Scientist: This antibody Fv covers a surface of strands, loops and a short helical stretch on a bacterial ADP-ribosylglycohydrolase.

The target is MSHVCPICAVVLEPMPRYPRYVCENCATRAVTAEGRPLVFGNEGLSGGFIAQYADTGEPYDSHACWIDGIPCHADEHRFGGIVIEVLA

The starting design is VH: QVQLVESGPEMRKPGESLKISCKTSGYIFEEDLIAWVRQLPGKGLQWMGIIDLGDSEARYHPSVQGHVTMSTDSSLTTAYLQWSSLKASDTGIYYCARTDGGSGSRHYFDSWGQGTLVTVSS VL: DIQLTQSPDSLAVSLGERATINCKSSQSPPPYLLDDNNLAWYQHKSGQPPKLLFFWASIRASGVSDRFSGSGSGTDFTLTIDNLQAEDVALYYCQHYYNGTRNFGQGTKLEIK

The two are predicted to dock like this:
């Protein structure tokens, strides 16, 4: 029926495919285990997933990220773009 | 070769219901997404929403949320757009469009139907 | 919601000259997203469905003449048509993807001077 961000509890539209997705404000706080900020995008003509360190632009070869210390997984959204979910 | 063939022109009065269709061919139905894009008189293109042909999951532009319904019928390889109660302001041309999954196309539309003219007037 | 504003609303350009159409988004991409992965350009001629010209701002779609080019990132994007031909008369739209929603610019009408 409705979904709340698992980090901050803001009410969001449900996405049955992504039952643990986080809101945009929380996604903006995604960091590595060491606390370095991350940015995400789609890669290539066939779609795909890419992550980079926000401060240097260097590749971050992982889907893993943390928001307020909570472990998360970032990935390509079915309808395009990026979705971040809290790990179960 | 992906082809999208839309249903023919419709004339209706305000308050009437309508369901228009977009028949697809030449690709794997369950892997593709279909969008609806309209052009109202004197206006530009407006994205209305997108639907997953495989499981009927849909996302609507906020400006049409609650006014239209998108649906699919996988046995007929067809997507639908429908109104329960048309308004005169719904007069326009309605295009269906799809993404080509083989080219990283989830963000944009590379195949389009020919358009359905919907006229709503007293 | 992100608004796209094209400029100019219309322009007239002589055959063989260059046409330039700009598209500006009302917001930068959200800080957690890379910019320019999600902008497309379309050509819409009267009586025909729209035709995709570019995706990811600058990647040419199949069958699009090399007289067309797309560029830009962040909030500012440009479509350029060199050596303008009569068949280029059309409406041109940018389209942005954001968080599951897509929006078109208001369109730019290109005519022969």
């Amino acid at each position: 029926m409705s979904h709340v961000c698992p980090i901050c509890a803001v009410v969001l539209e449900p996405m049955p495919r992504y039952p643990r997705y986080v809101c945009e404000n929380c996604a903006t706080r995604a960091v590595t285990a060491e606390g370095r900020p991350l940015v995400f995008g789609n890669e290539g003509l066939s779609g795909g997933f890419i992550a980079q360190y926000a401060d240097t632009g260097e590749p971050y070869d992982s889907h893993a990220c943390w928001i307020d210390g909570i472990p998360c997984h970032a990935d390509e959204h079915r309808f395009g773009g990026i979705v971040i979910e809290v790990l179960a | 070769q992906v082809q999208l063939v839309e249903s023919g022109p419709e004339m209706r009065k305000p308050g009437e219901s309508l369901k228009i269709s977009c028949k697809t061919s030449g690709y794997i139905f369950e892997e593709d997404l279909i969008a609806w894009v309209r052009q109202l008189p004197g206006k530009g293109l407006q994205w209305m929403g997108i639907i997953d042909l495989g499981d009927s999951e849909a996302r609507y532009h906020p400006s049409v949320q609650g006014h239209v319904t998108m649906s699919t019928d996988s046995s007929l390889t067809t997507a639908y757009l429908q109104w329960s109660s048309l308004k005169a302001s719904d007069t326009g041309i309605y295009y269906c469009a799809r993404t080509d999954g083989g080219s990283g196309s989830r963000h944009y539309f590379d195949s389009w139907g020919q358009g359905t003219l919907v006229t709503v007037s007293s | 919601d992100i608004q796209l504003t094209q400029s100019p609303d219309s322009l007239a350009v002589s055959l063989g000259e260059r046409a330039t159409i700009n598209c500006k988004s009302s917001q930068s991409p959200p800080p957690y997203l890379l910019d320019d992965n999600n902008l497309a350009w379309y050509q819409h001629k009267s009586g025909q469905p729209p035709k995709l010209l570019f995706f990811w701002a600058s990647i040419r779609a199949s069958g699009v003449s090399d007289r067309f080019s797309g560029s830009g990132s962040g909030t500012d994007f440009t479509l350029t048509i060199d050596n303008l031909q009569a068949e280029d008369v059309a409406l041109y739209y940018c389209q942005h993807y954001y968080n599951g929603t897509r929006n078109f610019g208001q369109g730019t009408k290109l005519e022969i001077k």

What holds them together?

Colleague: VH surrounds the target's Arg78 and Phe79, while VL reaches the helix at Glu24 and the strand around Phe40. Numbering is sequential along each chain, and residues without VH or VL are the target's. All structures and binding changes here are computed predictions, not observations.

Scientist: What about VH Asp52Pro, VH Glu57Leu and VL Leu34Glu together?

Colleague: Both VH acids form salt bridges with Arg17, and VH Asp52 also with Arg78. VH Glu57 touches Phe79, while VL Leu34 lies against the Phe40 strand. The mutant is far less likely to bind, by the model, and has no reliable placement. Lost charge pairs or a buried acid could be responsible.

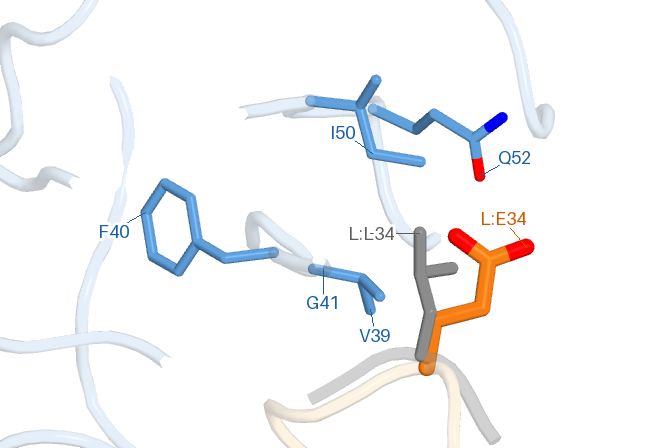
VL Leu34Glu near Val39, Phe40 and Ile50, with the old side chain gray, the new one orange and target residues blue. Dashes in these pictures mark polar contacts in a single prediction; some don't hold up in repeat predictions, and the text doesn't count them.

Scientist: And VH Asp52Phe alone, replacing that partner of Arg17 and Arg78?

Colleague: It is predicted to stabilize the complex, and this mutant becomes the parent. The ring rests against Arg78 and Phe79, while VH Asp55 and VH Glu57 pick up salt bridges to Arg78. It probably adds packing while its neighbors satisfy the charge.

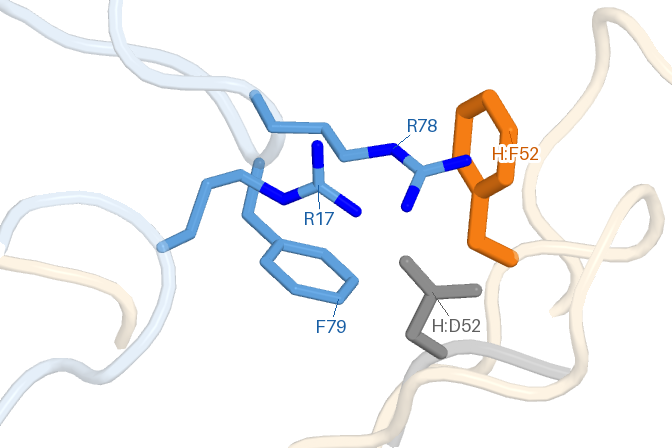
VH Asp52Phe with Arg17, Arg78 and Phe79.

Scientist: What does VL Leu34Ile do?

Colleague: The leucine touches Val39, Phe40 and Gly41, with a backbone hydrogen bond to Phe40. The swap is predicted to be neutral, so the parent stays. Isoleucine keeps those contacts and reaches Ile50 and Gln52, though VH His107 loses its bond to Asn42.

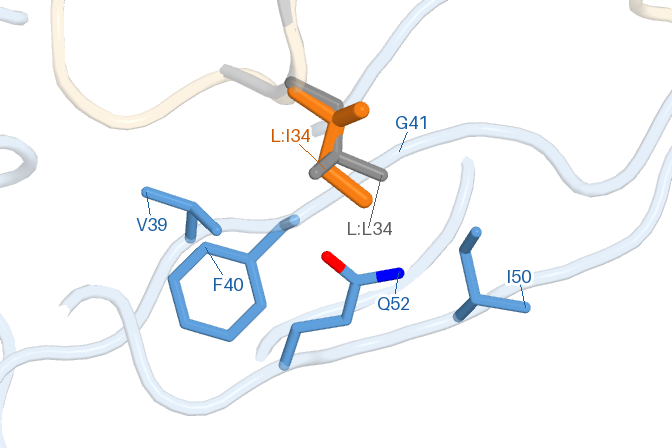
VL Leu34Ile with Val39, Phe40, Ile50 and Gln52.

Scientist: How about VL Tyr32Lys?

Colleague: The tyrosine lies against Glu24, Ala27 and Thr28, and its backbone bonds to Phe40. Lysine is predicted to be severely deleterious, leaving no dependable pose. A flexible, charged chain presumably cannot replace a ring against this helix.

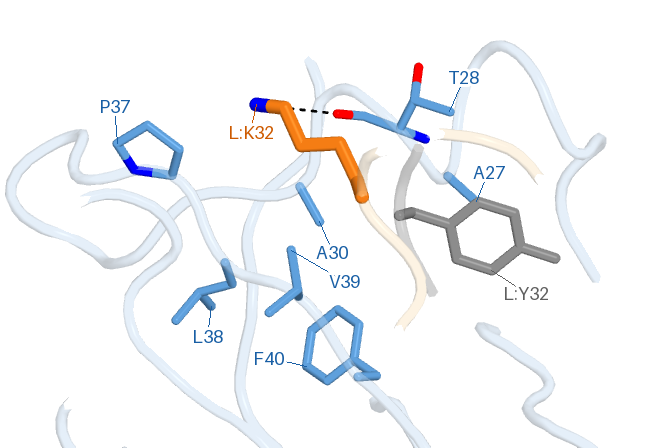
VL Tyr32Lys with Ala27, Thr28 and Phe40.

Scientist: What if VL Leu34Tyr replaces the leucine along Val39 to Gly41?

Colleague: The modelled interaction gets weaker. Tyrosine keeps the backbone bond and touches Gln52, but loses the packing along that stretch, perhaps because it is too long to fit.

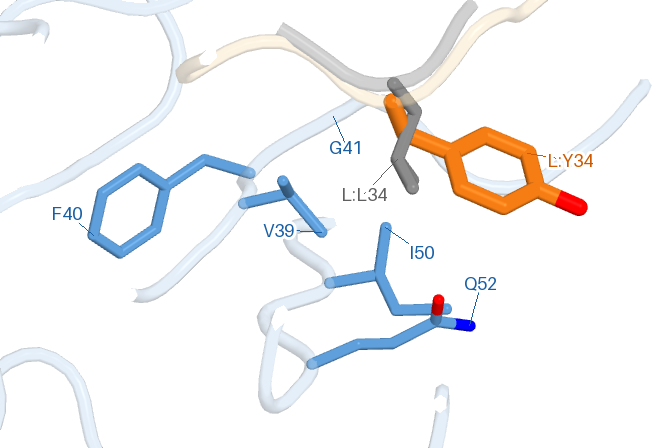
VL Leu34Tyr with Val39, Phe40, Gly41 and Gln52.

Scientist: And VH Ile50Leu?

Colleague: The isoleucine touches Phe79. Exchanging it is predicted to be harmless, but is not kept. Leucine meets the same ring, so either aliphatic shape seems to serve.

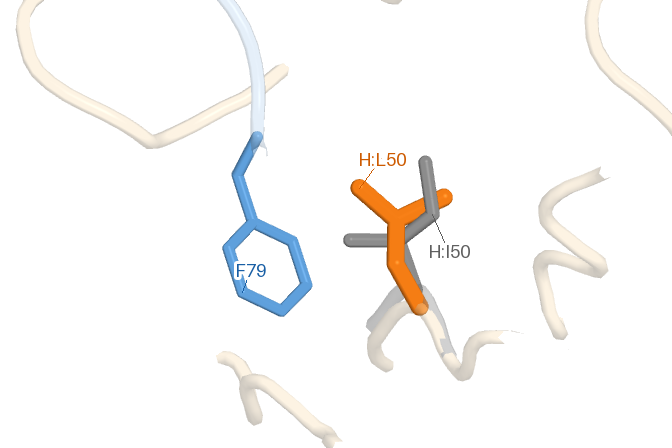
VH Ile50Leu beside Phe79.

Scientist: What happens with VL Tyr32Phe, at the ring against the helix?

Colleague: The modelled interaction is about unchanged, and the parent stays. Phenylalanine keeps the helix contacts and backbone bond and also touches Ile82, suggesting the hydroxyl is dispensable.

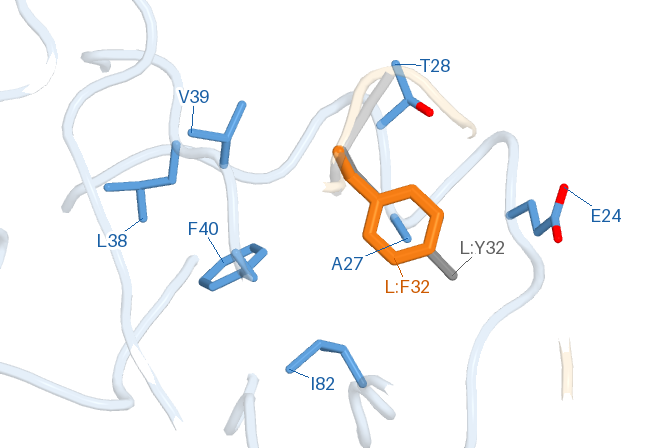
VL Tyr32Phe with Glu24, Ala27, Thr28 and Ile82.

Scientist: Suppose VL Leu34Ile, VL Tyr97Phe and VL Arg102Trp come together?

Colleague: Besides the leucine on the strand, this replaces a tyrosine touching Gly80 and Gly81 and bonding to Gly80's backbone, and an arginine bonding to Phe79's backbone. The combination is predicted to be beneficial and becomes the parent. The isoleucine reaches Ile50 and Gln52, the phenylalanine contacts Gly80, and the tryptophan just grazes Phe79. With hydrogen bonds lost, the contacts don't readily explain the gain, and no single mutation can be credited.

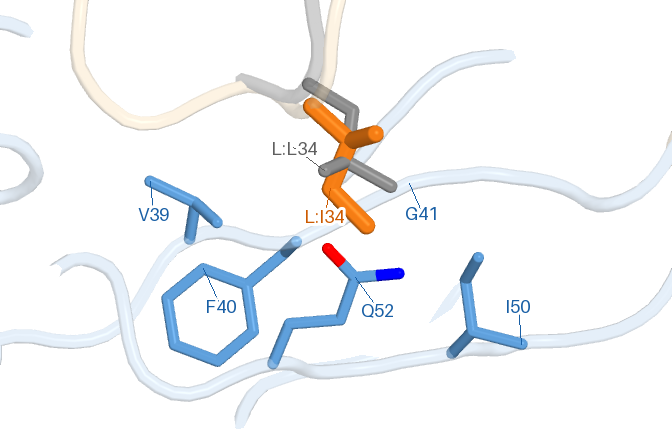
VL Leu34Ile with Val39, Phe40, Ile50 and Gln52.

Scientist: What about VH Glu31Gln, VL Ile34Phe and VL Phe97Gln?

Colleague: In this parent the glutamate pairs with Arg78, the isoleucine lies on the strand, and the phenylalanine touches Gly80. The set is predicted to destabilize the complex. VH Gln31 has no lasting contact, VL Phe34 keeps the strand contacts, and VL Gln97 bonds to Phe79's backbone. Losing the salt bridge may contribute, but the effects can't be separated.

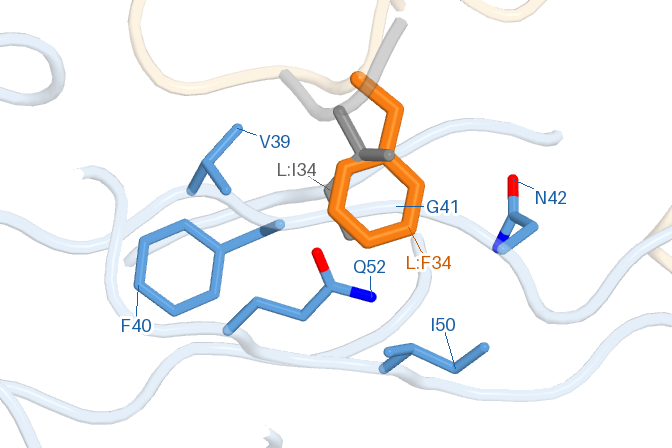
VL Ile34Phe with Val39, Phe40, Ile50 and Gln52.

Scientist: And VH Ser103Arg?

Colleague: The serine hydrogen-bonds to Glu76 and Gly48's backbone. Arginine is predicted to be neutral and is not adopted. It lies against Glu76 and bonds to its backbone without forming a salt bridge, apparently an even trade.

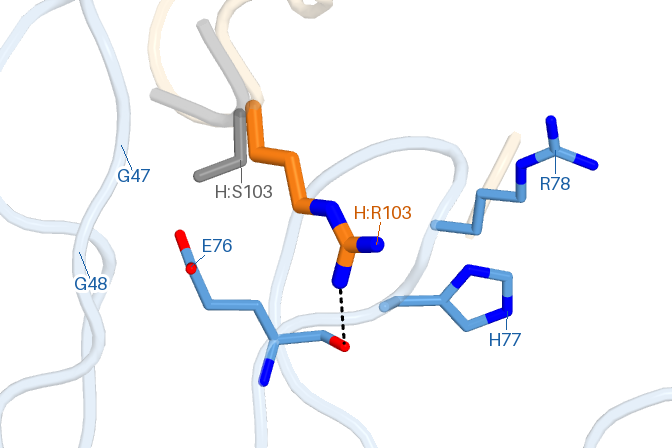
VH Ser103Arg with Gly48 and Glu76.

Scientist: What if VH Ser103Arg comes with VH Arg106Tyr and VL Pro31Leu?

Colleague: Along with that serine, this replaces an arginine that touches Arg78 and Phe79 and bonds to Arg78's backbone, and a proline touching Thr28. This mutant is less likely to bind, by the model. VH Arg103 only brushes Leu45 to Gly47, VH Tyr106 shifts to Asn42 and Gly80, and VL Leu31 still meets Thr28. VH Glu31 also loses its salt bridge, so a looser hold on Arg78 may be the cause.

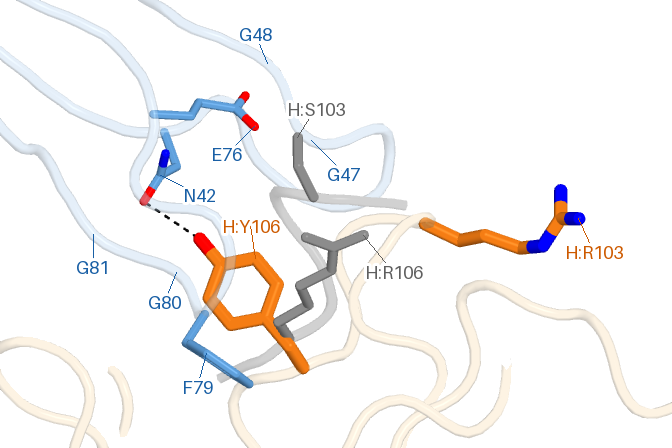
VH Arg106Tyr and VH Ser103Arg with Asn42, Glu76, Phe79 and Gly80.

Scientist: What does VL Asp35Asn do?

Colleague: The aspartate has no persistent target contact. The mutation is predicted to be harmless, and the parent stays. Asparagine makes no lasting contact either, so this charge probably matters little.

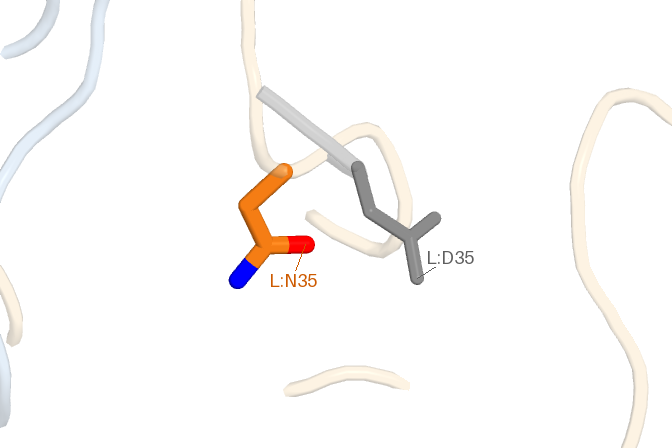
VL Asp35Asn, with no target residue near enough to draw.

Scientist: And VL Gly100Leu?

Colleague: The glycine likewise has no persistent contact. Leucine is predicted to be helpful, giving a new parent. It reaches Met15 and His77, and VH Arg59 gains a salt bridge to Glu13. The nonpolar side chain probably covers surface that glycine leaves bare.

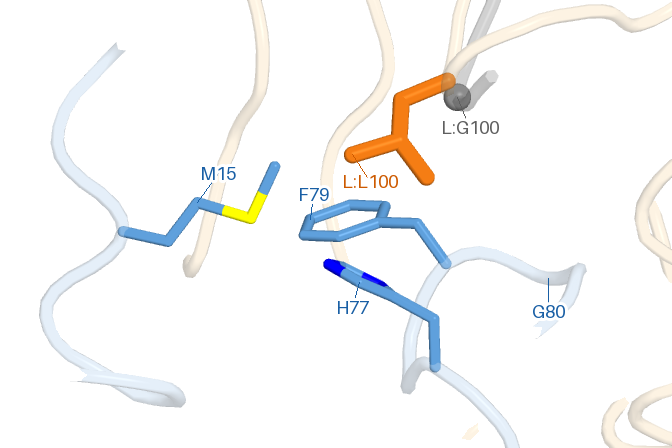
VL Gly100Leu with Met15 and His77.

Scientist: What about VL Phe97Tyr, restoring the hydroxyl on the ring against Gly80?

Colleague: The modelled interaction stays about the same, so phenylalanine remains. Tyrosine bonds to the backbones of Phe79 and Gly80, which may only repay the cost of taking its hydroxyl out of water.

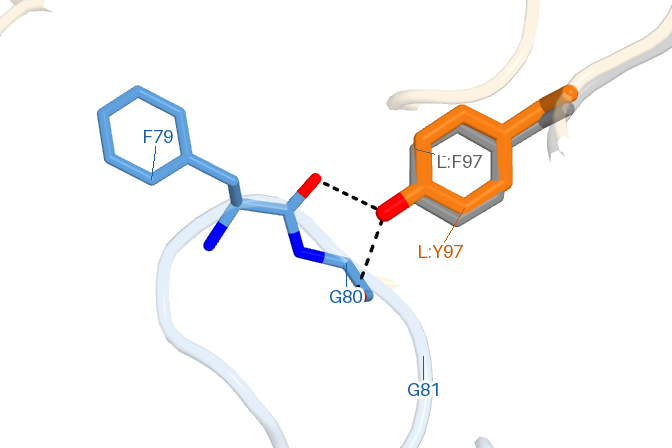
VL Phe97Tyr with Phe79, Gly80 and Gly81.

Scientist: How does VH Ser105Asn fare?

Colleague: The serine hydrogen-bonds to Leu45's backbone. The change is predicted to be neutral and is not kept. Asparagine loses that bonding and only skims Gly44, so it seems expendable.

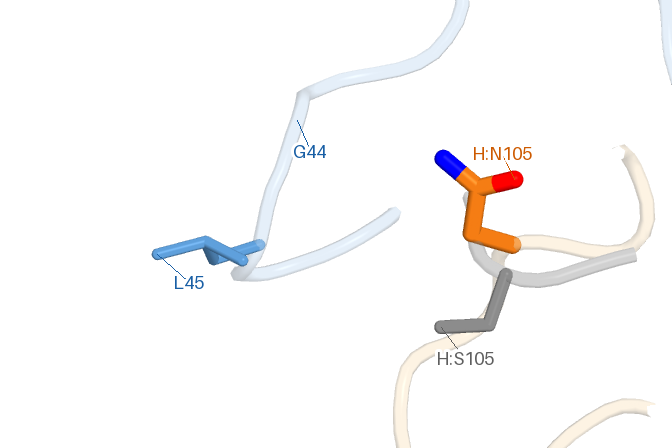
VH Ser105Asn with Gly44 and Leu45.

Scientist: And VH Ser103Gly, VH Ser105Asn and VL Ile34Val together?

Colleague: The serines bond to Glu76 and Leu45 respectively, and the isoleucine spans the Phe40 strand, Ile50 and Gln52. The combination is predicted to be harmful. Both VH replacements make only glancing contact, and valine no longer reaches Gly41 or Ile50. Small losses may add up.

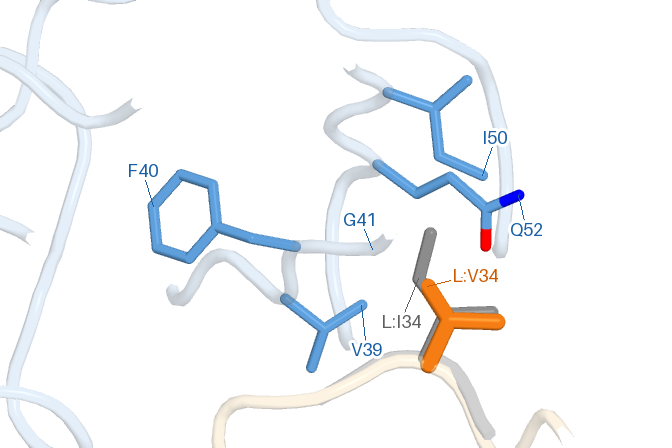
VL Ile34Val with Val39, Phe40, Gly41 and Ile50.

Scientist: Which design comes out best overall?

Colleague: The one carrying VH Asp52Phe with VL Leu34Ile, Tyr97Phe, Gly100Leu and Arg102Trp. Its interface is confidently modelled, and it is predicted to be far more likely to bind than the start.

Its sequence is VH: QVQLVESGPEMRKPGESLKISCKTSGYIFEEDLIAWVRQLPGKGLQWMGIIFLGDSEARYHPSVQGHVTMSTDSSLTTAYLQWSSLKASDTGIYYCARTDGGSGSRHYFDSWGQGTLVTVSS VL: DIQLTQSPDSLAVSLGERATINCKSSQSPPPYLIDDNNLAWYQHKSGQPPKLLFFWASIRASGVSDRFSGSGSGTDFTLTIDNLQAEDVALYYCQHFYNLTWNFGQGTKLEIK

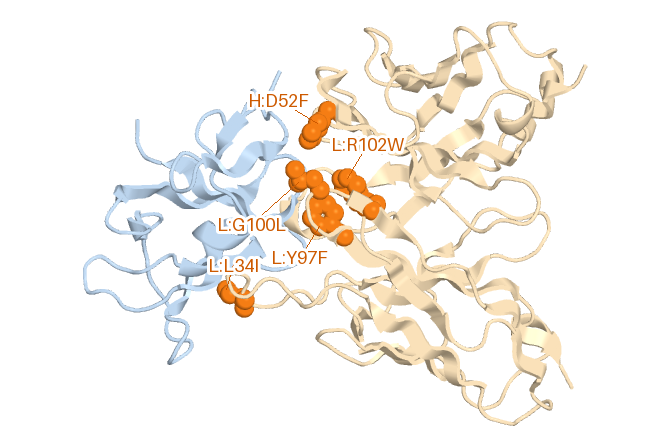
The final complex, target pale blue and binder pale orange, with side chains that differ from the start as orange spheres.

Scientist: So what does this target want from a binder?

Colleague: The predictions favor an aromatic ring at VH 52 against Arg78 and Phe79, with acids at VH 31, 55 and 57 for the target's arginines and VH Arg106 alongside. They favor a ring at VL 32 against the helix, leucine or isoleucine at VL 34 along the Phe40 strand, and leucine at VL 100 against Met15 and His77. Either phenylalanine or tyrosine suits VL 97. They argue against lysine at VL 32 and tyrosine at VL 34 and, less certainly, against combinations that put charge at VL 34, trim several contacts at once or loosen the hold on Arg78.